The starting design is a helical minibinder of 68 residues that rests its first two helices against a DNA-binding transcriptional regulator of the ArsR family from Breznakia.

Target sequence: MENRKADECQHTQFQRVDELDAVEAEELAIFFKMYADATRLKILHVLFKGEMCVQCIADELEMSQSAISHQLAILKRNRIIKSRRDKKNMFYSLDDRHIELIFNAAYEHMKE

Starting binder sequence: SSEEREDLMEFVKALGANMRENGLAVSAEDRALLVLLLTEYNGGDRERAERQAPAIIEKLRRAIRESQ

Predicted structure:
Amino acid sequence: MENRKADECQHTQFQRVDELDAVEAEELAIFFKMYADATRLKILHVLFKGEMCVQCIADELEMSQSAISHQLAILKRNRIIKSRRDKKNMFYSLDDRHIELIFNAAYEHMKE
Amino acid sequence: SSEEREDLMEFVKALGANMRENGLAVSAEDRALLVLLLTEYNGGDRERAERQAPAIIEKLRRAIRESQ
Repeated sequence: MENRKADECQHTQFQRVDELDAVEAEELAIFFKMYADATRLKILHVLFKGEMCVQCIADELEMSQSAISHQLAILKRNRIIKSRRDKKNMFYSLDDRHIELIFNAAYEHMKE
Repeated sequence: SSEEREDLMEFVKALGANMRENGLAVSAEDRALLVLLLTEYNGGDRERAERQAPAIIEKLRRAIRESQ
């Protein structure tokens, strides 16, 4: 049983994607399209610090609340961010740690 | 679609905030975004969304006037 296969990614902490079917490729493309917008990237960056409401995000980015609310709806529907309600206010945060990790990996590559 | 309803309600709230700051004006862009979210809420029925958008904007105008 086995031996660690020398030609596969058993030597790494991360599992390789060996097969990517057409449905998975399309879903992954949609996921990356959420990062392909400057305003959405700015929203994600602001959310690195923790959860925020629409007004605070809009104030930080110097944009209208309606423009921010629209982008948050897109990100939420695509599971890039999540929301929770506290009384009259909705608060938004990154869906999980992978969202920030992907952002930072892409940024690091761009700066090389 | 509870998520679609929440997104719509949050946008309407944000639209009202903008209207308070800008003299009850609604930009063409914000009107188009409202129709988009209403279309999704109505299961893709754009004609219904286009009828609803002016009514929602007018309800917002009235609510803001009554609160000032």

On binder helix 1, Glu6, Asp7 and Glu10 form salt bridges with a basic patch made of the target's Lys76, Arg77 and Arg85. The binder's Phe11 lies against target Ser66 and His70, and its Asn18 hydrogen-bonds to Ser66. From binder helix 2, Asp30, Leu33 and Glu40 reach target Ser66, His70 and Arg77, respectively. All structures and binding outcomes here are computed predictions, not experimental measurements.

Each candidate edits the binder and is compared with the working design, meaning the best so far, which at first is the starting design.

What happens with D7N/F11I, which removes a charge and an aromatic ring from helix 1?

Result: The candidate ranks far worse. Binder Asp7 normally pairs with target Lys76 and Arg77, while Phe11 covers target Ser66 and His70. The edited binder has no reliable placement, and the effects of the two edits cannot be separated.

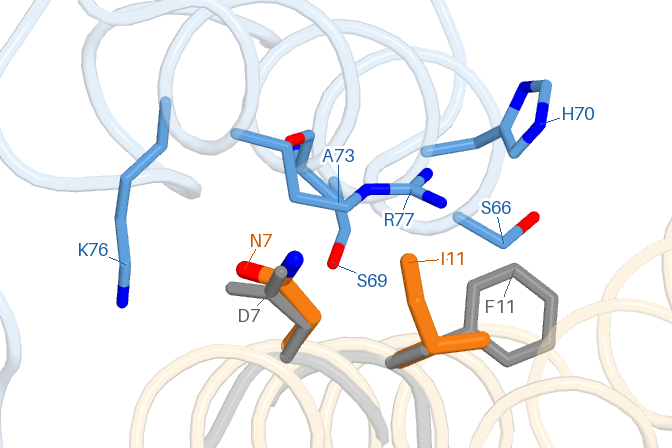
D7N/F11I overlaid on the earlier pose near target Ser66, His70, Lys76 and Arg77, with old side chains gray, new ones orange and target residues blue. Dashes in these pictures mark polar contacts in a single prediction; the text follows the consensus of the predictions, so the two can differ.

How does E40K, a charge reversal on helix 2, fare?

Result: It is expected to be a much weaker binder. Glu40 forms a salt bridge with target Arg77, and lysine would put one positive charge opposite another. That repulsion may be why no dependable binding position emerges.

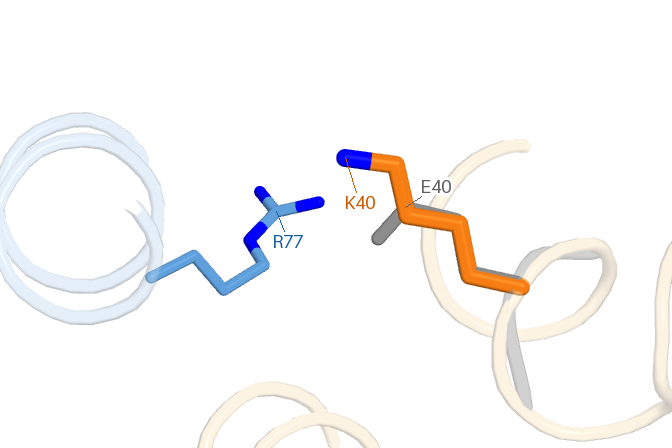
E40K overlaid on the earlier pose beside target Arg77.

What about K13R, which swaps one basic side chain for another on helix 1?

Result: This candidate comes out behind in the prediction. Lys13 donates a hydrogen bond to the backbone of target Lys88. Arginine's broader tip may suit that spot less well, but its placement is too uncertain to show why.

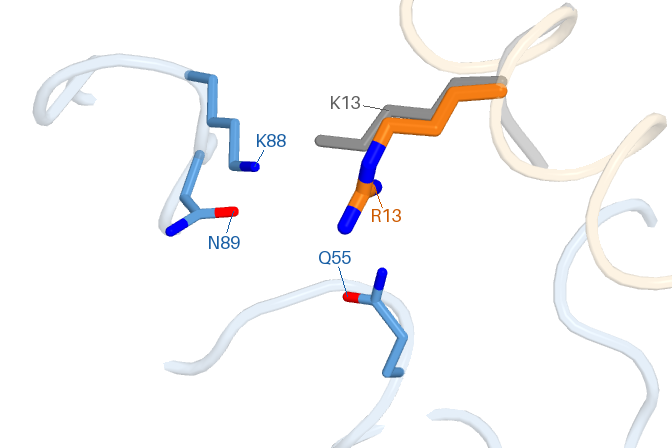
K13R with target Gln55, Lys88 and Asn89.

Does A28E, adding an acid to helix 2, change anything?

Result: The ranking is about the same. Neither alanine nor glutamate keeps a steady contact with the target here, so the charge probably has nothing to act on. The working design retains Ala28.

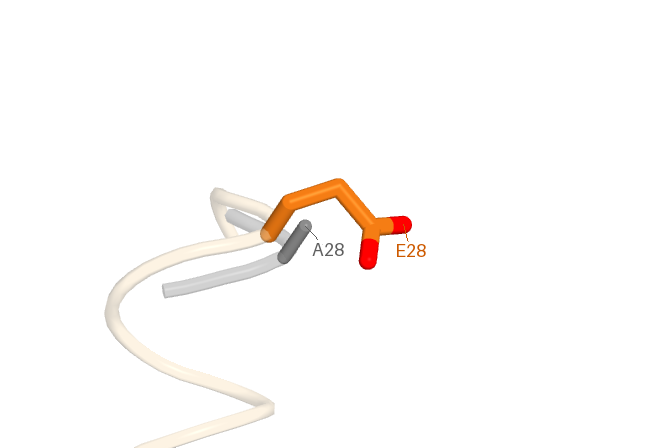
A28E, with no target residue close enough to draw.

What does F11E do by placing an acid in the middle of helix 1?

Result: It is far inferior by the score. The ring of Phe11 offers target Ser66 and His70 a broad, nonpolar face, whereas glutamate is flexible and costly to shield from water. The binder no longer docks convincingly, suggesting that this packing matters.

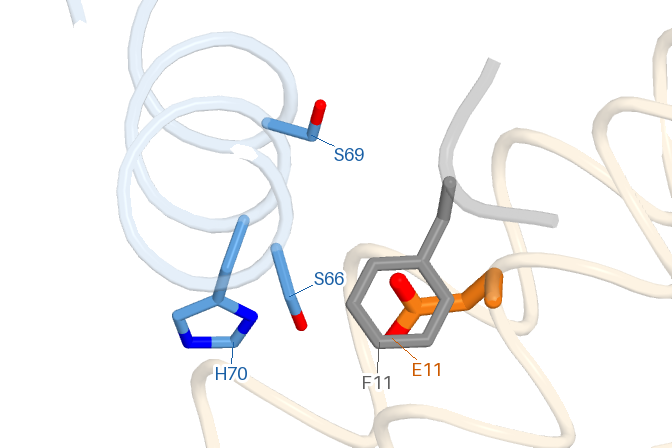
F11E with target Ser66, Ser69 and His70.

How does the binder respond to E6Q/E40K, which replaces an acid on each of its first two helices?

Result: It ranks much worse. Glu6 and Glu40 ordinarily form salt bridges with target Lys76 and Arg77, respectively, and the edited complex is poorly defined. Since E40K causes a large drop alone, this says little about E6Q.

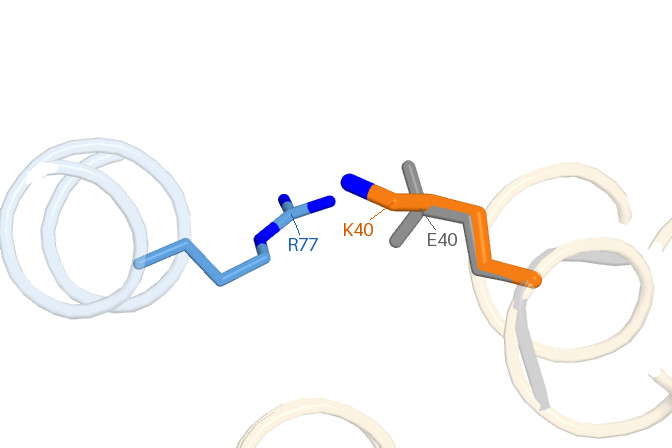
The E40K edit of this pair, overlaid on the earlier pose by target Arg77.

What follows from N18D, which turns an amide on helix 1 into an acid of similar size?

Result: The candidate comes out far ahead in the prediction. Asn18 hydrogen-bonds to target Ser66. Asp18 keeps that bond, adds hydrogen bonds to the backbone of target Gln65 and Ser66, and nestles against Ser64 and Gln65. Elsewhere, binder Glu6 gains a salt bridge with target Arg85.

The target's Gln65 and Ser66 lie where a loop gives way to a helix. Backbone NH groups in a helix's first turn lack their usual partners, so a carboxylate is likely to be especially welcome there. N18D enters the working design.

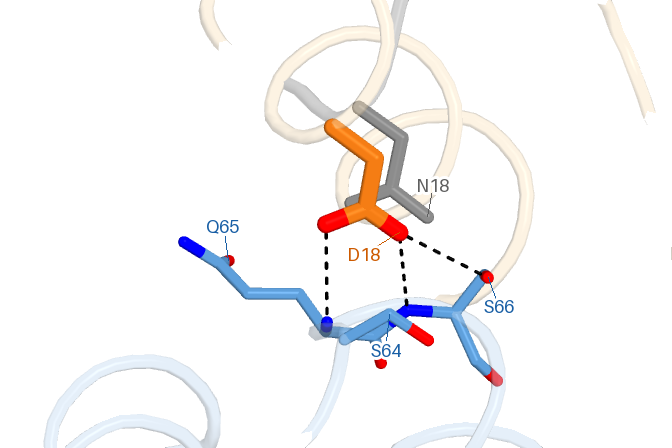
N18D with target Ser64, Gln65 and Ser66.

Where does E10Y/F11Q, changing neighbors on helix 1, leave the design?

Result: It falls far behind in the prediction. Tyrosine cannot reproduce the salt bridge from Glu10 to target Arg85, and glutamine lacks the ring that Phe11 sets against target His70. Either loss could matter, and there is no trustworthy structure to consult.

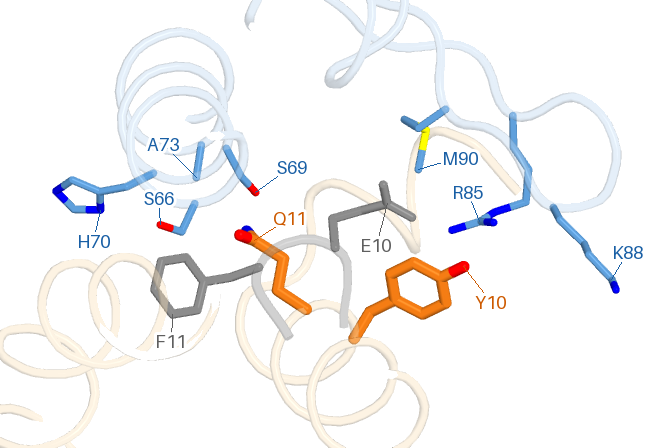
E10Y/F11Q overlaid on the earlier pose near target Ser66, His70, Arg85 and Met90.

What is the effect of E3Q, which neutralizes an acid near the start of helix 1?

Result: Much weaker binding is predicted. Glu3 touches target Lys76 without a salt bridge, and the glutamine version cannot be placed reliably. The contacts do not explain so large a drop, although longer-range attraction to the basic patch may contribute.

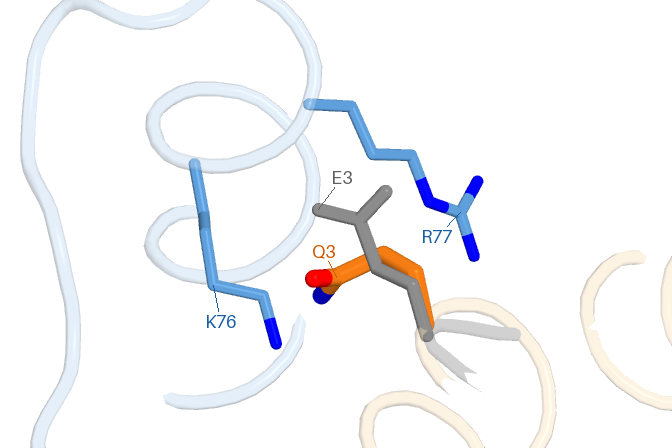
E3Q overlaid on the earlier pose beside target Lys76 and Arg77.

How does D18Y, putting an aromatic side chain on helix 1, compare?

Result: It ranks far worse. Asp18 accepts hydrogen bonds from the backbone of target Gln65 and Ser66. Tyrosine is uncharged and probably too bulky for that role, and the prediction settles on no clear arrangement.

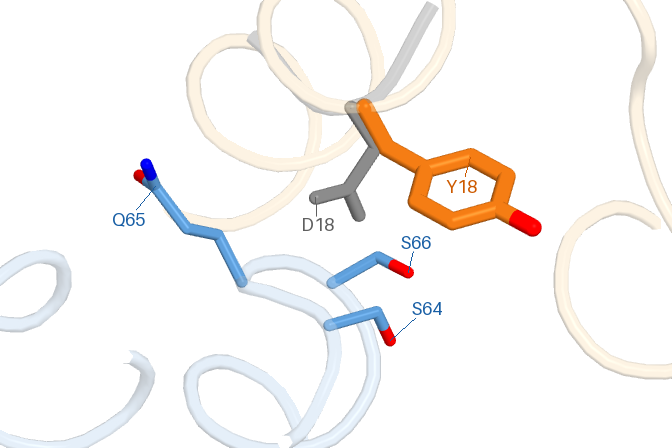
D18Y overlaid on the earlier pose by target Ser64, Gln65 and Ser66.

What if A14E/D30N adds an acid to helix 1 and takes one from helix 2?

Result: The pair is greatly inferior by the score. Ala14 sits against target Gln65, and Asp30 hydrogen-bonds to target Ser66. Glutamate might crowd the interface, or asparagine might make a poorer partner for the serine, but the docking is uncertain and neither edit is tested alone.

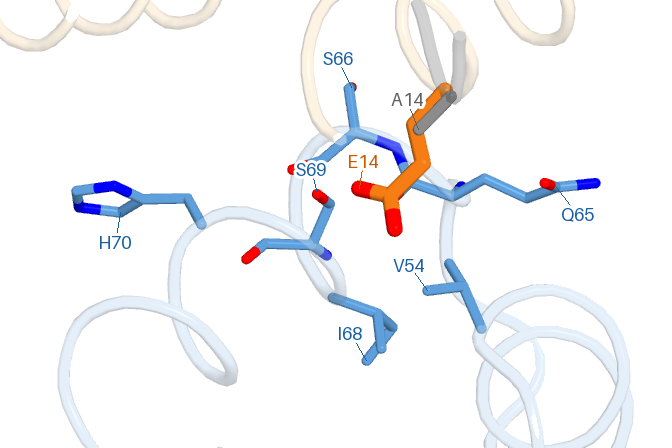
A14E overlaid on the earlier pose near target Val54, Gln65, Ser66 and Ser69.

How does E6Q/F11R, making helix 1 more positive, turn out?

Result: A much weaker binder is expected. In the working design, Glu6 bridges target Lys76 and Arg85, and Phe11 rests on target Ser66 and His70. The candidate finds no convincing fit, plausibly because it gives up both charge pairing and aromatic packing.

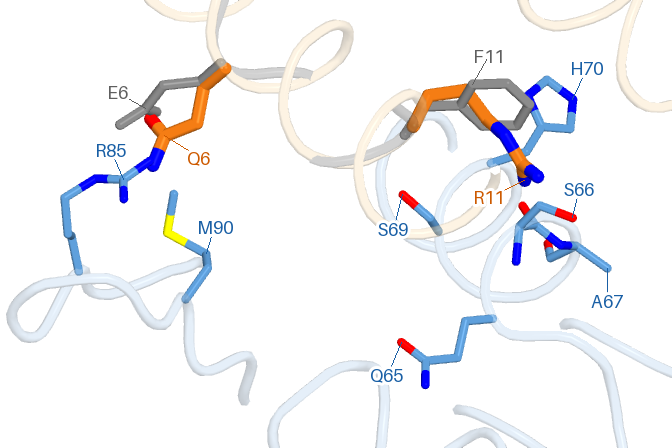
E6Q/F11R overlaid on the earlier pose near target Ser66, His70, Arg85 and Met90.

What comes of F11Y/D18N, which adds a hydroxyl and restores the original asparagine on helix 1?

Result: It ranks far worse. The reversion removes the carboxylate that engages the backbone of target Gln65 and Ser66. The binder also loses a well-defined position, which the starting design has even with Asn18, so the hydroxyl may be unwelcome too.

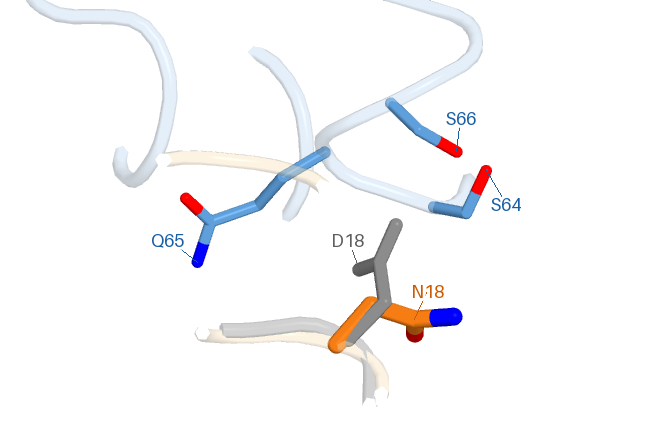
D18N overlaid on the earlier pose beside target Ser64, Gln65 and Ser66.

What does L15N, a switch from nonpolar to polar on helix 1, bring?

Result: The prediction puts it far behind. Leu15 only grazes target Ser66, so direct contacts explain neither the drop nor the uncertain placement that follows. Leucine may instead support the binder's own fold, and asparagine generally favors helices less.

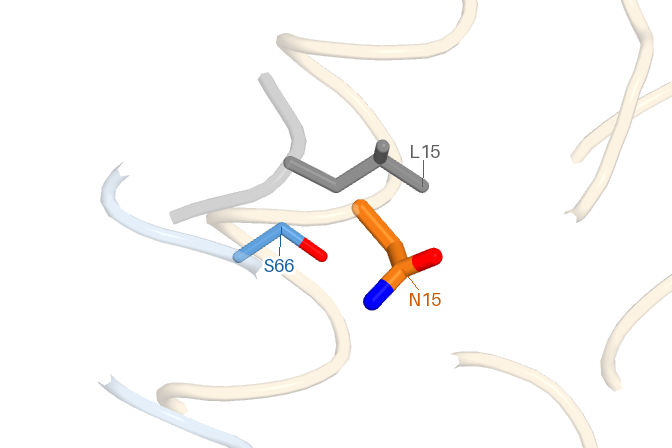
L15N with target Ser66.

How does L36E/A63E, adding acids to helices 2 and 3, fare?

Result: It is superior by the score. Leu36 only brushes target His70, whereas Glu36 hydrogen-bonds to it, a natural pairing of a carboxylate with histidine's ring NH. Binder position 63 has no lasting target contact before or after. The new bond is a plausible cause, but no candidate separates the edits. Both join N18D in the working design.

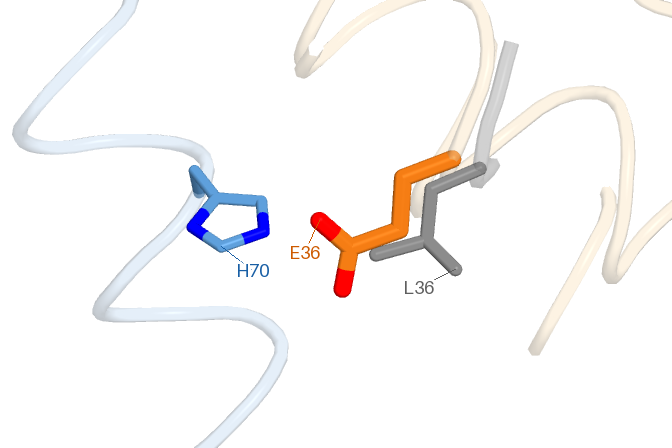
L36E with target His70.

What happens when E10D/E40L shortens an acid on helix 1 and replaces one on helix 2 with leucine?

Result: The candidate ranks much worse. Asp10 still touches target Met90 and gains a hydrogen bond to target Tyr92, but the salt bridge to Arg85 is gone. Leu40 leans on target Arg77 without pairing with its charge. The bridges from binder Glu6 to target Arg85 and from binder Asp7 to target Arg77 also vanish, suggesting that the edits together unsettle a wider charge network.

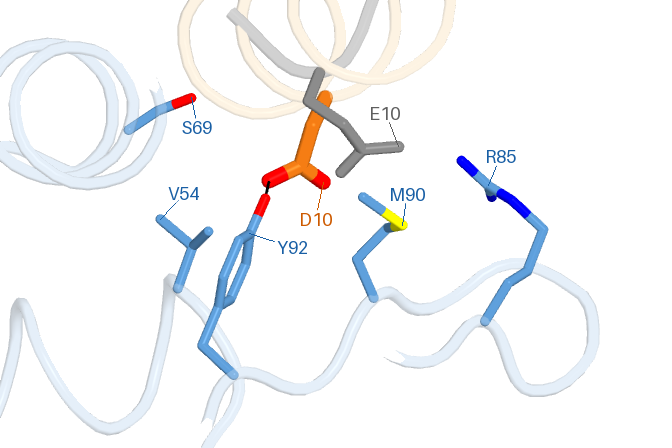
E10D with target Arg85, Met90 and Tyr92.

What about E6A/L33E, which trims an acid from helix 1 and introduces one on helix 2?

Result: It is predicted to bind far more weakly. Alanine cannot reach target Lys76 and Arg85 as Glu6 does, and glutamate changes the nonpolar surface that Leu33 presents to target His70. The complex is not modelled with confidence, and either edit could be responsible.

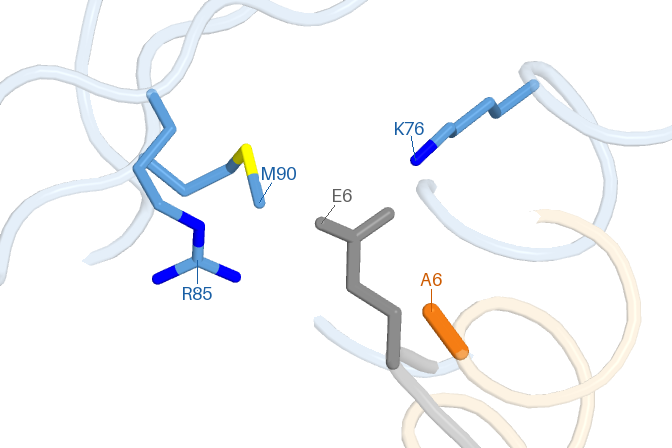
E6A with target Lys76, Arg85 and Met90.

How does E3A/A17I, shrinking one side chain on helix 1 and enlarging another, compare?

Result: It is far inferior by the score. Glu3 now lies against target Lys76 and Arg77, contacts that Ala3 does not keep. Ile17 meets target Gln65 more fully than Ala17 does. A cost from losing the acid would agree with E3Q, though isoleucine may also contribute.

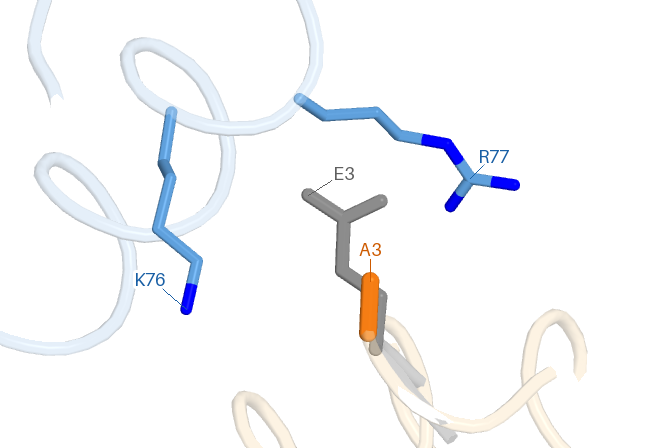
E3A with target Lys76 and Arg77.

What does E10L, exchanging an acid on helix 1 for a nonpolar side chain, do?

Result: It comes out far behind in the prediction. Leu10 preserves the contact with target Met90 but loses the salt bridge to target Arg85. The backbone hydrogen bond between binder Phe11 and target Ser69 also disappears. Binder Lys13 is no longer close to the like charge of Arg85, but that relief apparently does not compensate.

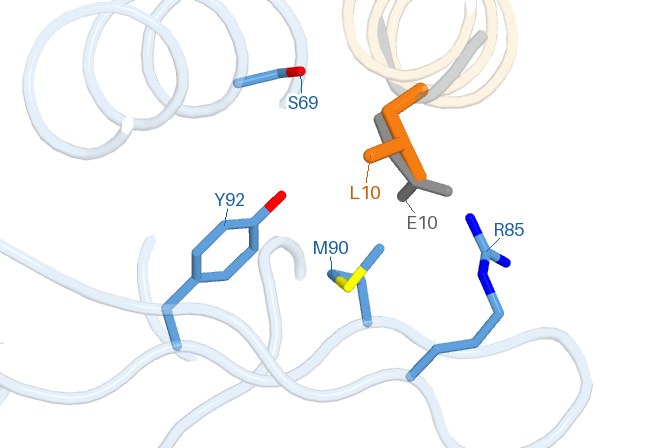
E10L with target Ser69, Arg85, Met90 and Tyr92.

The best design overall carries N18D/L36E/A63E. It ranks far better than the start, and its interface is predicted with confidence.

Final binder sequence: SSEEREDLMEFVKALGADMRENGLAVSAEDRALLVELLTEYNGGDRERAERQAPAIIEKLRREIRESQ

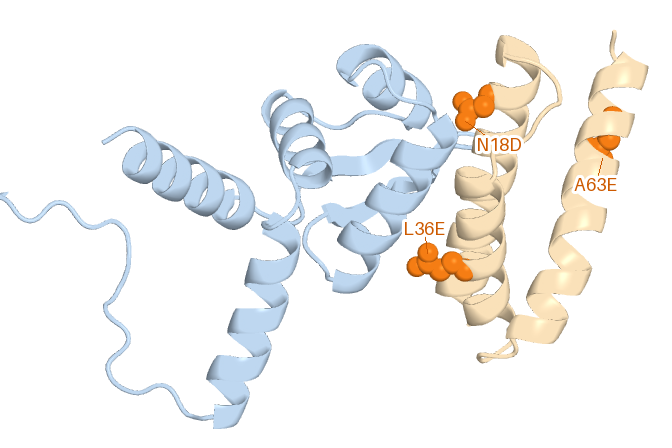
The whole final complex, with the target pale blue, the binder pale orange and side chains that differ from the start as orange spheres.

Against this target, the predictions favor an acidic binding face around a small nonpolar center. The binder's Glu3, Glu6, Asp7, Glu10 and Glu40 meet the target's Lys76, Arg77 and Arg85. Single edits support glutamate at positions 3, 10 and 40, while the case for Glu6 and Asp7 rests on contacts and paired edits. The clearest gain comes from aspartate at binder position 18, whose short, charged side chain appears to cap the target helix at Gln65 and Ser66.

At the center, the predictions favor the binder's Phe11 against target Ser66 and His70. Binder Leu33 and Leu37 also touch that histidine, and Glu36 hydrogen-bonds to it. The best design keeps its small Ala14 beside target Gln65 and its Asp30 bonded to target Ser66, along with Lys13 and the nonpolar Leu15.

The changes to avoid, by these predictions, are neutralizing or reversing the acids that face the basic patch, putting a bulky ring at binder position 18, and making Leu15 polar. Negative charge also needs the right location: it makes little difference at binder position 28 and is heavily penalized in place of Phe11.